The starting design is a 125-residue nanobody, modelled against a bacterial glycoside hydrolase family 57 N-terminal domain-containing protein.

Target sequence: MGFIKIKLKKRKDIVKFNFLYSLHQHLGWPRSDKYNPEQIYIYTTDDLFDINKKVLFRIKNWVSFDII

Starting nanobody: DVQLVESGGGLVNPGGSLRLSCAASGRTISNHVVGWFRQAPGKEREFVVAILPDGDTIDAVSLEGRFTISRDNAKNTVYLQINSLRPEDTAVYYCASQRVIYGDDYIGLFVSIYWGQGTLVTVSS

This is the structural model for those sequences.
Amino acid sequence: MGFIKIKLKKRKDIVKFNFLYSLHQHLGWPRSDKYNPEQIYIYTTDDLFDINKKVLFRIKNWVSFDII
Amino acid sequence: DVQLVESGGGLVNPGGSLRLSCAASGRTISNHVVGWFRQAPGKEREFVVAILPDGDTIDAVSLEGRFTISRDNAKNTVYLQINSLRPEDTAVYYCASQRVIYGDDYIGLFVSIYWGQGTLVTVSS
Repeated sequence: MGFIKIKLKKRKDIVKFNFLYSLHQHLGWPRSDKYNPEQIYIYTTDDLFDINKKVLFRIKNWVSFDII
Repeated sequence: DVQLVESGGGLVNPGGSLRLSCAASGRTISNHVVGWFRQAPGKEREFVVAILPDGDTIDAVSLEGRFTISRDNAKNTVYLQINSLRPEDTAVYYCASQRVIYGDDYIGLFVSIYWGQGTLVTVSS
């Protein structure tokens, strides 16, 4: 049990990220920070960590963000 | 509830064009992300293109600009223009929508994606 933290370069890209990530079932639970919505915590299980990383690299084709 | 009905599919020659429609009822989709997907026989459904409420788009990397999405909020309808059709574009095309959540809400959590029934596009070989 853990999380992956990302930071969007553009706050408005939260909409694109949410859509693209939502296309993948059973990967995890993304939650944005209440006061800094460009900071997203993706809660997931250890066995899904590598799959999440691969999905995030594909999403980088459309959304600019750093994995922290 | 949102109900999505695709139309405009049919048989076309290579090099031709089609415009698909995705008409929504039940709720307005002006605040939704609306996307097009396709599924060829024996293949997995793949993402084609989507349009955001502000008009920005998400385009699949490999489609060479042949697919153009547009939105008409007055008709509660989204369109897909497909140009320079090729036999490999043969597929059932689906539209899908997701309501946008702003402000203090969680991202992705319990946000439903609504799917249409699909419209068949066949490009002769």

Residues are numbered sequentially along each chain, not by an antibody scheme. The nanobody lies against a target helix, with its Val33, Phe37, Ala50 and Gln98 gathered around the target's Phe19. CDR2 covers the target's Lys16, Leu20 and Trp62, while CDR3 reaches Ile14, Asn18, Ser22 and Arg31. All structures and binding effects here come from computation, not measurement. Each mutant is built on, and compared with, the best design so far.

Is predicted binding lost with I58V/D59S? In CDR2, Ile58 rests on the target's Lys16, Leu20 and Trp62, and the Asp59 backbone hydrogen-bonds to that tryptophan.

Prediction: Yes, binding declines. The new residues keep the same partners. Valine, one carbon shorter, may fill the site less well, though serine could share the blame.

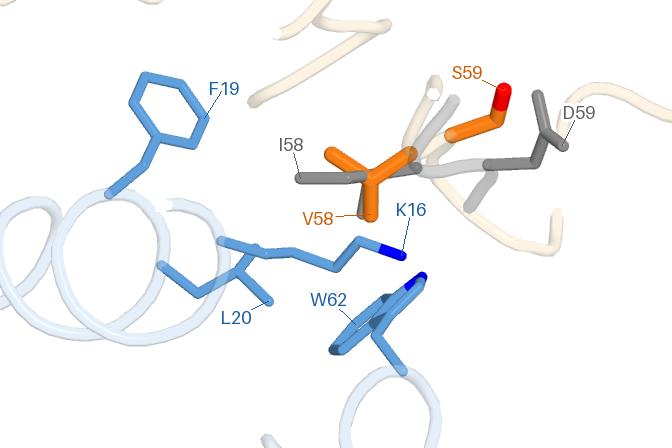
I58V/D59S near target Lys16, Leu20 and Trp62, with old side chains gray, new ones orange and target residues blue. Dashes in these pictures mark polar contacts in a single prediction; the description keeps to bonds found in a majority of the models.

Is L52R/I58K a predicted gain-of-affinity change? CDR2's Leu52 lies against the target's Val15 and Lys16, and Ile58 shares that lysine.

Prediction: No, it reduces affinity sharply. No reliable pose emerges. Positive charges probably suit neither the greasy surface nor the neighboring target lysine.

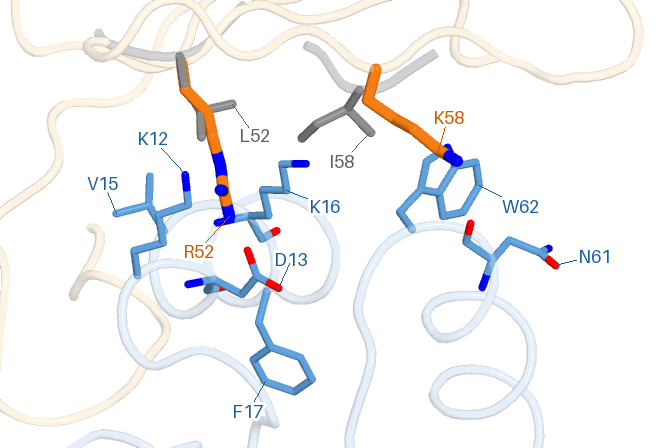
L52R/I58K laid onto the earlier design's pose, near target Val15, Lys16 and Trp62.

Is the target predicted to be bound less tightly after D54E/I58Q? CDR2's Asp54 only grazes the target's Lys12, while Ile58 occupies its largely hydrophobic site.

Prediction: Yes, far less tightly. Again the pose is uncertain. A polar group at 58 is the likelier culprit, although it is not tested alone.

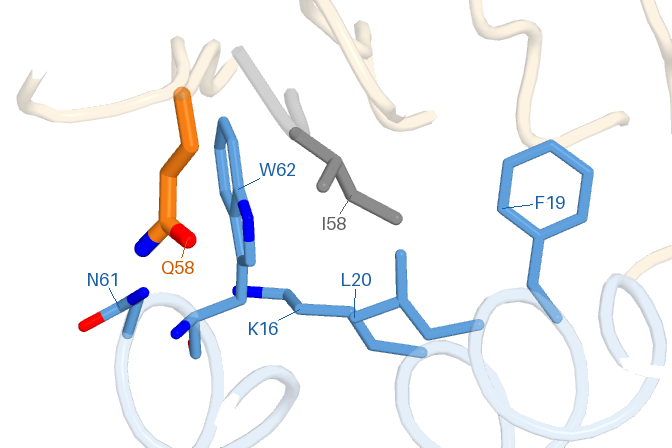
I58Q beside target Lys16, Leu20 and Trp62.

Is modelled binding lost with G108D/V111T? In CDR3, the Gly108 backbone hydrogen-bonds to the target's Asn18, which Val111 just brushes.

Prediction: No, it's gained, and this becomes the best design so far. Asp108 only skims the target's Pro30, and Thr111 still brushes Asn18. However, the binder's Tyr106 now meets target Pro37, and Ile107 bonds backbone to backbone with target Ser32. The benefit may come from reseating the loop.

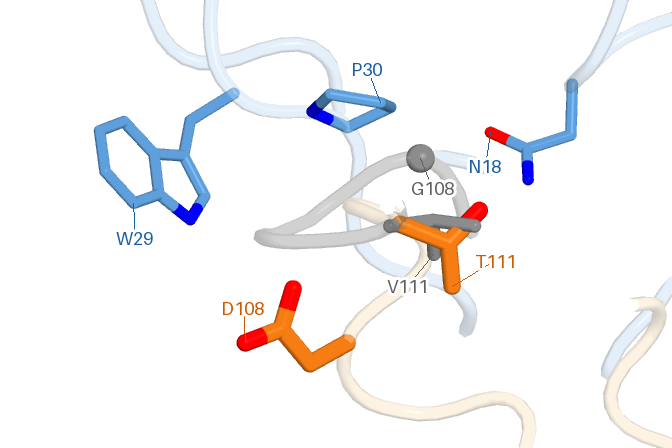
G108D/V111T near target Asn18, Trp29 and Pro30, with the old binder laid onto the new pose.

Does T57Y/I113Y raise computed affinity? CDR2's Thr57 hardly touches the target's Lys16, and CDR3's Ile113 leans on its Ser22.

Prediction: No, it reduces affinity. Tyr57 remains peripheral, while Tyr113 reaches the target's Phe19 and hydrogen-bonds to Ser22. These added contacts leave the decline unexplained.

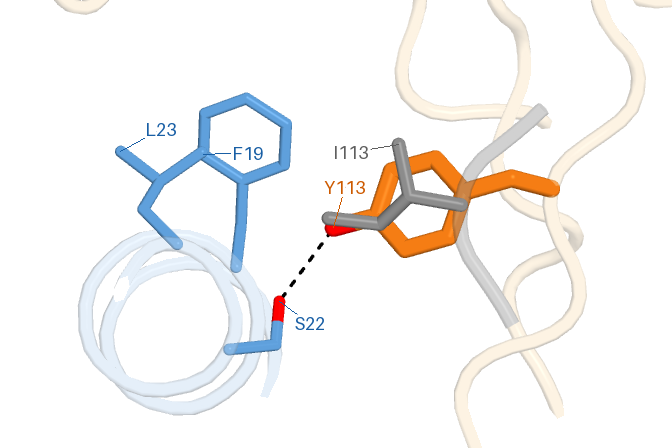
I113Y beside target Phe19, Ser22 and Leu23.

Is the target expected to be bound less tightly after I107L/F110L? In CDR3, Ile107 touches the target's Lys34 and bonds through its backbone to Ser32; Phe110 skims the target's Trp29 and Pro30.

Prediction: No, about equally tightly. Leu107 keeps the lysine contact without the backbone bonds, and Leu110 settles against Trp29 and Pro30. Loss and gain may cancel.

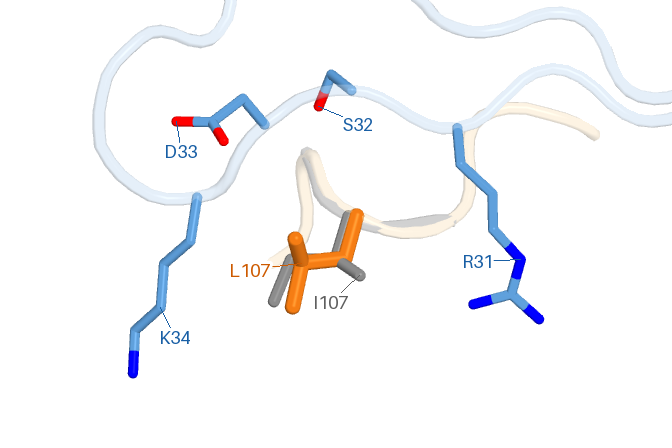
I107L beside target Arg31, Ser32, Asp33 and Lys34.

Is predicted binding lost with I107V, which shortens the binder side chain lying against the target's Lys34?

Prediction: No, it's preserved. Val107 gives up the lysine but retains a backbone bond to the target's Ser32. The exact shape of this aliphatic side chain seems to matter little.

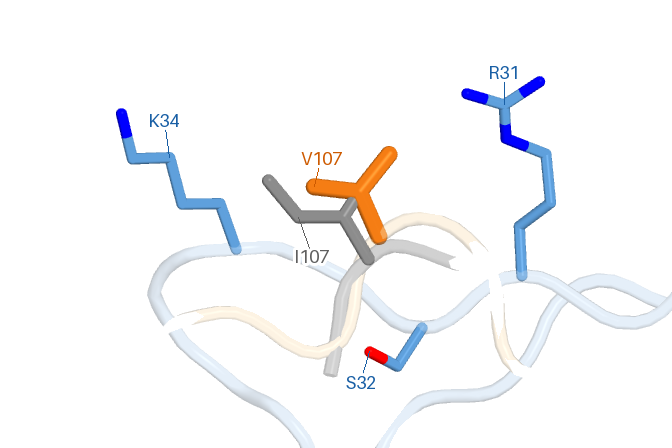
I107V beside target Arg31, Ser32 and Lys34.

Is V33T/R99L a predicted gain-of-affinity change? CDR1's Val33 sits against the target's Phe19, while CDR3's Arg99 has no lasting target contact.

Prediction: No, it reduces affinity. Thr33 still meets Phe19 and Leu99 stays clear, but the binder's Tyr106 loses the target's Ile14, Ser32 and Pro37. A hydroxyl may suit the aromatic ring poorly, or Leu99 may unsettle CDR3.

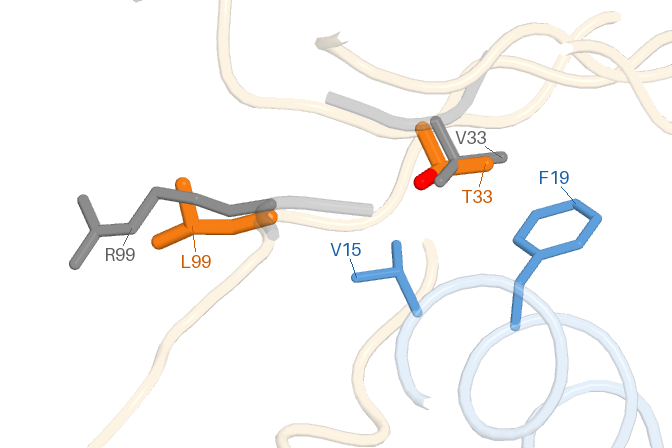
V33T/R99L near target Val15 and Phe19.

Is the target predicted to be bound less tightly after T111P/I113L? In CDR3, Thr111 grazes the target's Asn18 and Ile113 contacts its Ser22.

Prediction: No, about equally tightly. Pro111 remains marginal and Leu113 moves to the target's Phe19. New hydrophobic contact, including binder Phe47 on target Leu23, may offset the backbone bonds lost at binder positions 107 and 109.

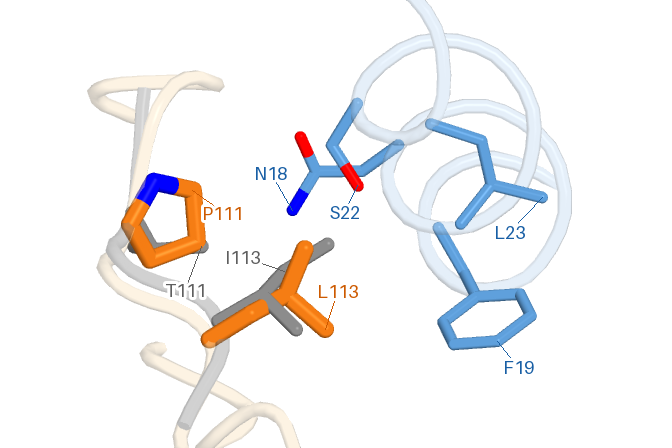
T111P/I113L near target Asn18, Phe19, Ser22 and Leu23.

Is modelled binding lost with Q98T? CDR3's Gln98 lies against the target's Phe19 and hydrogen-bonds to its Ser22.

Prediction: Yes, binding declines. Thr98 keeps the ring contact but not the hydrogen bond, and the binder's Leu109 loses its bond to target Pro30. Glutamine's long reach and terminal amide probably both help here.

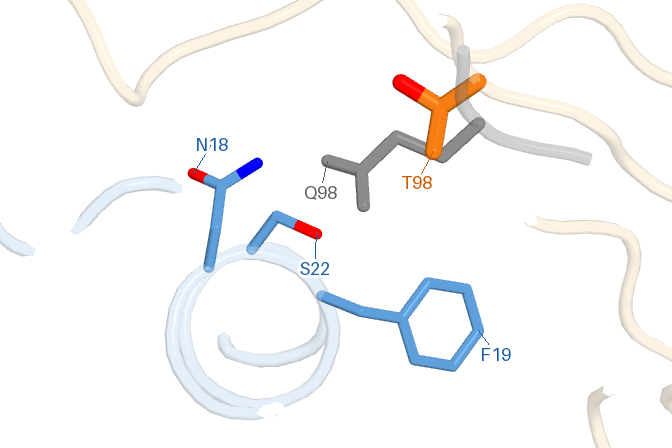
Q98T beside target Asn18, Phe19 and Ser22.

Does D105P/F110N/S112P raise computed affinity? In CDR3, Asp105 and Ser112 make no steady contact, and Phe110 only skims the target's Trp29 and Pro30.

Prediction: Yes, affinity improves, and these replacements are carried forward. Pro105 meets the target's Lys34, Asn110 stays marginal and Pro112 remains off the target. Prolines restrict the backbone and may steady the loop, but no single replacement can be credited.

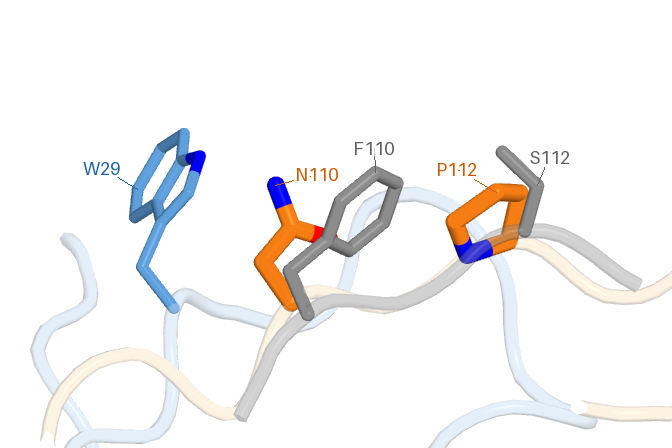
F110N/S112P near target Trp29.

Is the target expected to be bound less tightly after T57E/Q98Y/L109W? Thr57 grazes the target's Lys16, and Gln98 bonds to its Ser22 and Phe19 backbone. CDR3's Leu109 nestles among the target's Ile14, Pro30, Arg31 and Ile40, with backbone bonds to Asn18 and Pro30.

Prediction: Yes, far less tightly. Glu57 stays peripheral, Tyr98 loses the hydrogen bonds and Trp109 makes no lasting contact. The large rings probably fit these sites badly.

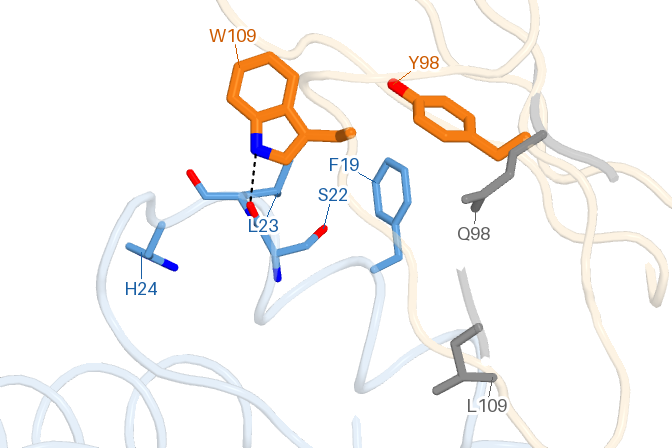
Q98Y/L109W with target Phe19, Ser22, Leu23 and His24, the old binder laid onto the new pose.

Is predicted binding lost with D104N? CDR3's Asp104 makes only glancing contact with the target's Arg11 and Pro37.

Prediction: No, it's preserved. Asn104 has no steady partner, suggesting that the negative charge contributes little at this edge.

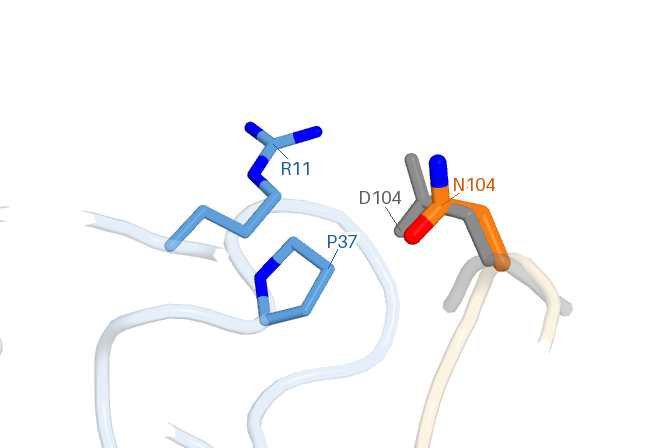
D104N near target Arg11 and Pro37.

Is Q98N/L109F a predicted gain-of-affinity change? Gln98 bonds to the target's Phe19 and Ser22, and Leu109 sits between its Ile14, Pro30, Arg31 and Ile40.

Prediction: No, it reduces affinity greatly. The shorter Asn98 scarcely reaches the helix. Phe109 touches the target's Ile14, Asn18 and Pro30, but without leucine's backbone bonds. Either replacement could account for the drop.

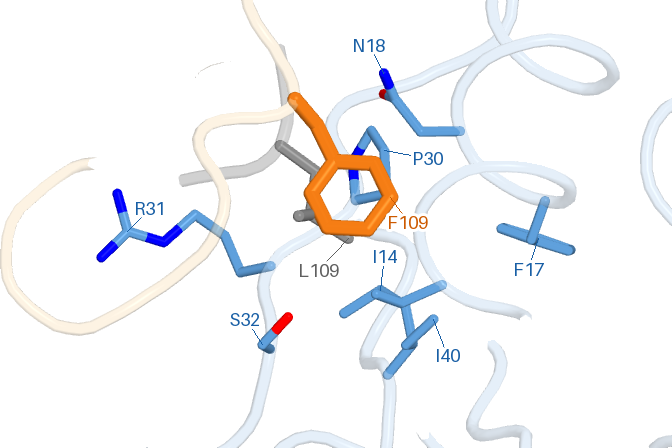
L109F among target Ile14, Asn18, Pro30, Arg31 and Ile40.

Is the target predicted to be bound less tightly after D56I/T57V? CDR2's Asp56 forms a salt bridge with the target's Lys16, which Thr57 only brushes.

Prediction: Yes, far less tightly. The mutant has no dependable pose. Removing the lysine's charge partner is a plausible cause, although Val57 may contribute.

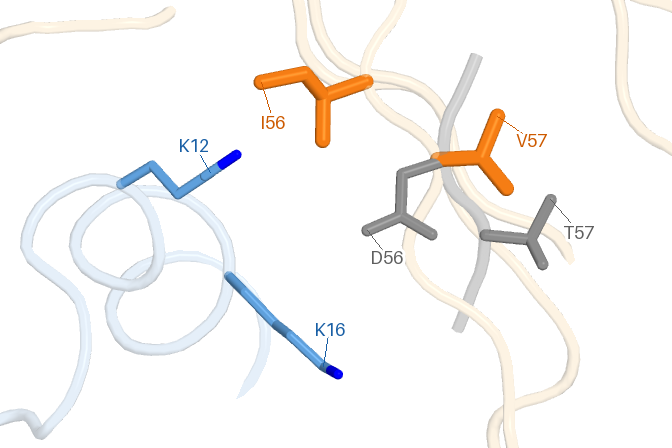
D56I/T57V near target Lys12 and Lys16.

Is modelled binding lost with V100W? CDR3's Val100 rests against the target's Val15.

Prediction: Yes, binding declines steeply. Trp100 spreads over the target's Ile14, Val15 and Asn18, so touching more does not help. Its bulk may crowd the space between loop and helix.

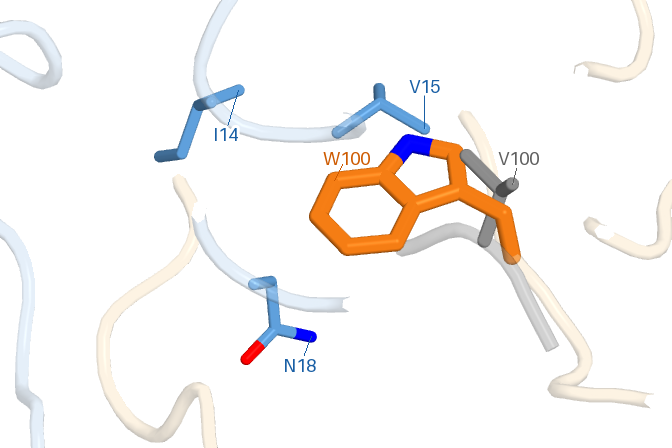
V100W against target Ile14, Val15 and Asn18.

Is P105R a predicted gain-of-affinity replacement? CDR3's Pro105 lies against the target's Lys34.

Prediction: Yes, affinity improves greatly, making this the best design so far. Arg105 keeps that contact and hydrogen-bonds to the target's Ser32 through both backbone and side chain. The binder's Ile107 trades its own Ser32 bonds for contact with target Ile14, and Tyr106 reaches target Arg11. The new anchoring apparently outweighs the like charge of the target's nearby Arg31.

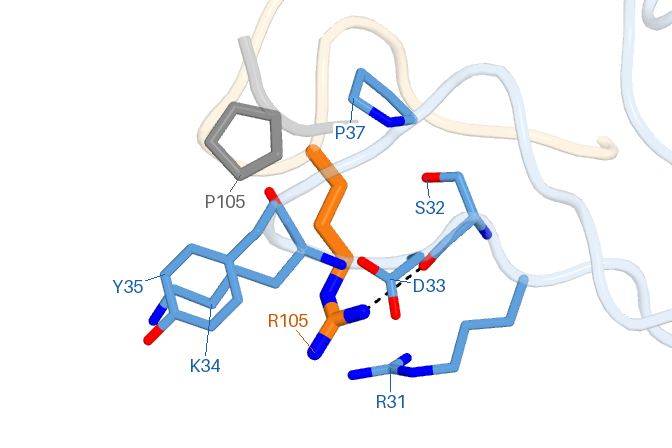
P105R beside target Arg31, Ser32 and Lys34.

Is the target expected to be bound less tightly after G35R/I58V/D108Q? CDR1's Gly35 barely meets the target's Phe19, Ile58 covers its Lys16, Leu20 and Trp62, and the Asp108 backbone now bonds to its Asn18.

Prediction: Yes, far less tightly. Arg35 presses on Phe19, Val58 keeps its partners and Gln108 disengages. The pose shifts, and framework Phe37 loses the target's Phe19 and Leu23. Arginine may be wedging the core apart, though the other replacements could also hurt.

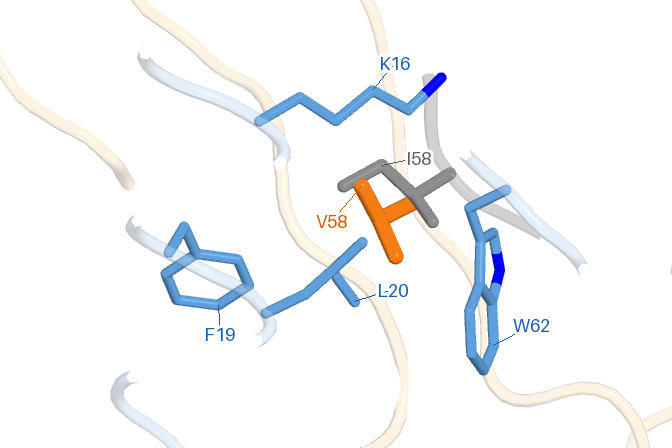
I58V beside target Lys16, Phe19, Leu20 and Trp62.

Is predicted binding lost with I58L, which reshapes the binder side chain resting on the target's Lys16, Leu20 and Trp62?

Prediction: No, it's preserved. Leu58 keeps the same partners, so hydrophobicity and size seem to count for more than branching. Ile58 stays.

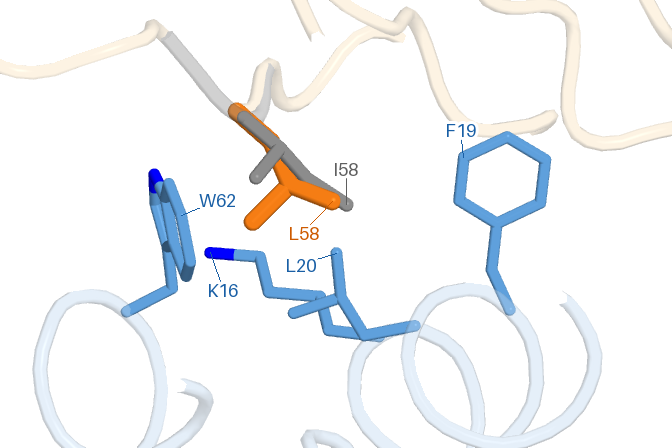
I58L beside target Lys16, Phe19, Leu20 and Trp62.

The best design overall carries D105R/G108D/F110N/V111T/S112P, all in CDR3. It is predicted to bind far better than the start, with a confidently modelled interface.

Final nanobody: DVQLVESGGGLVNPGGSLRLSCAASGRTISNHVVGWFRQAPGKEREFVVAILPDGDTIDAVSLEGRFTISRDNAKNTVYLQINSLRPEDTAVYYCASQRVIYGDRYIDLNTPIYWGQGTLVTVSS

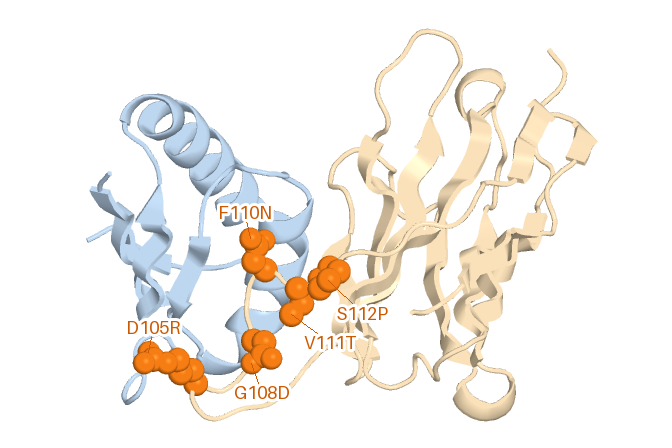
The final complex, with the target pale blue, the binder pale orange and side chains that differ from the start as orange spheres.

The predictions favor a close hydrophobic fit along the target helix. The binder's Val33, Phe37, Ala50 and Ile113 surround target Phe19, while Leu52 and a compact Val100 cover target Val15. Binder position 58 does best with isoleucine or leucine against target Leu20 and Trp62. Among polar contacts, the predictions favor keeping Asp56 opposite target Lys16, and Gln98 reaching target Ser22.

In CDR3, they favor Leu109 between the target's Ile14 and Pro30, and Arg105 bonding to target Ser32, the clearest gain from a single replacement. The binder's Asp108 and Asn110 also finish with backbone bonds to target Asn18. Positions 104 and 107 tolerate conservative replacements.

Tryptophan at 100 and threonine at 98 are each disfavored on their own. On evidence from combined replacements, the predictions also advise against polar residues at 58, positive charge or loss of the acid facing target Lys16, arginine at 35, and aromatic rings at 98 or 109.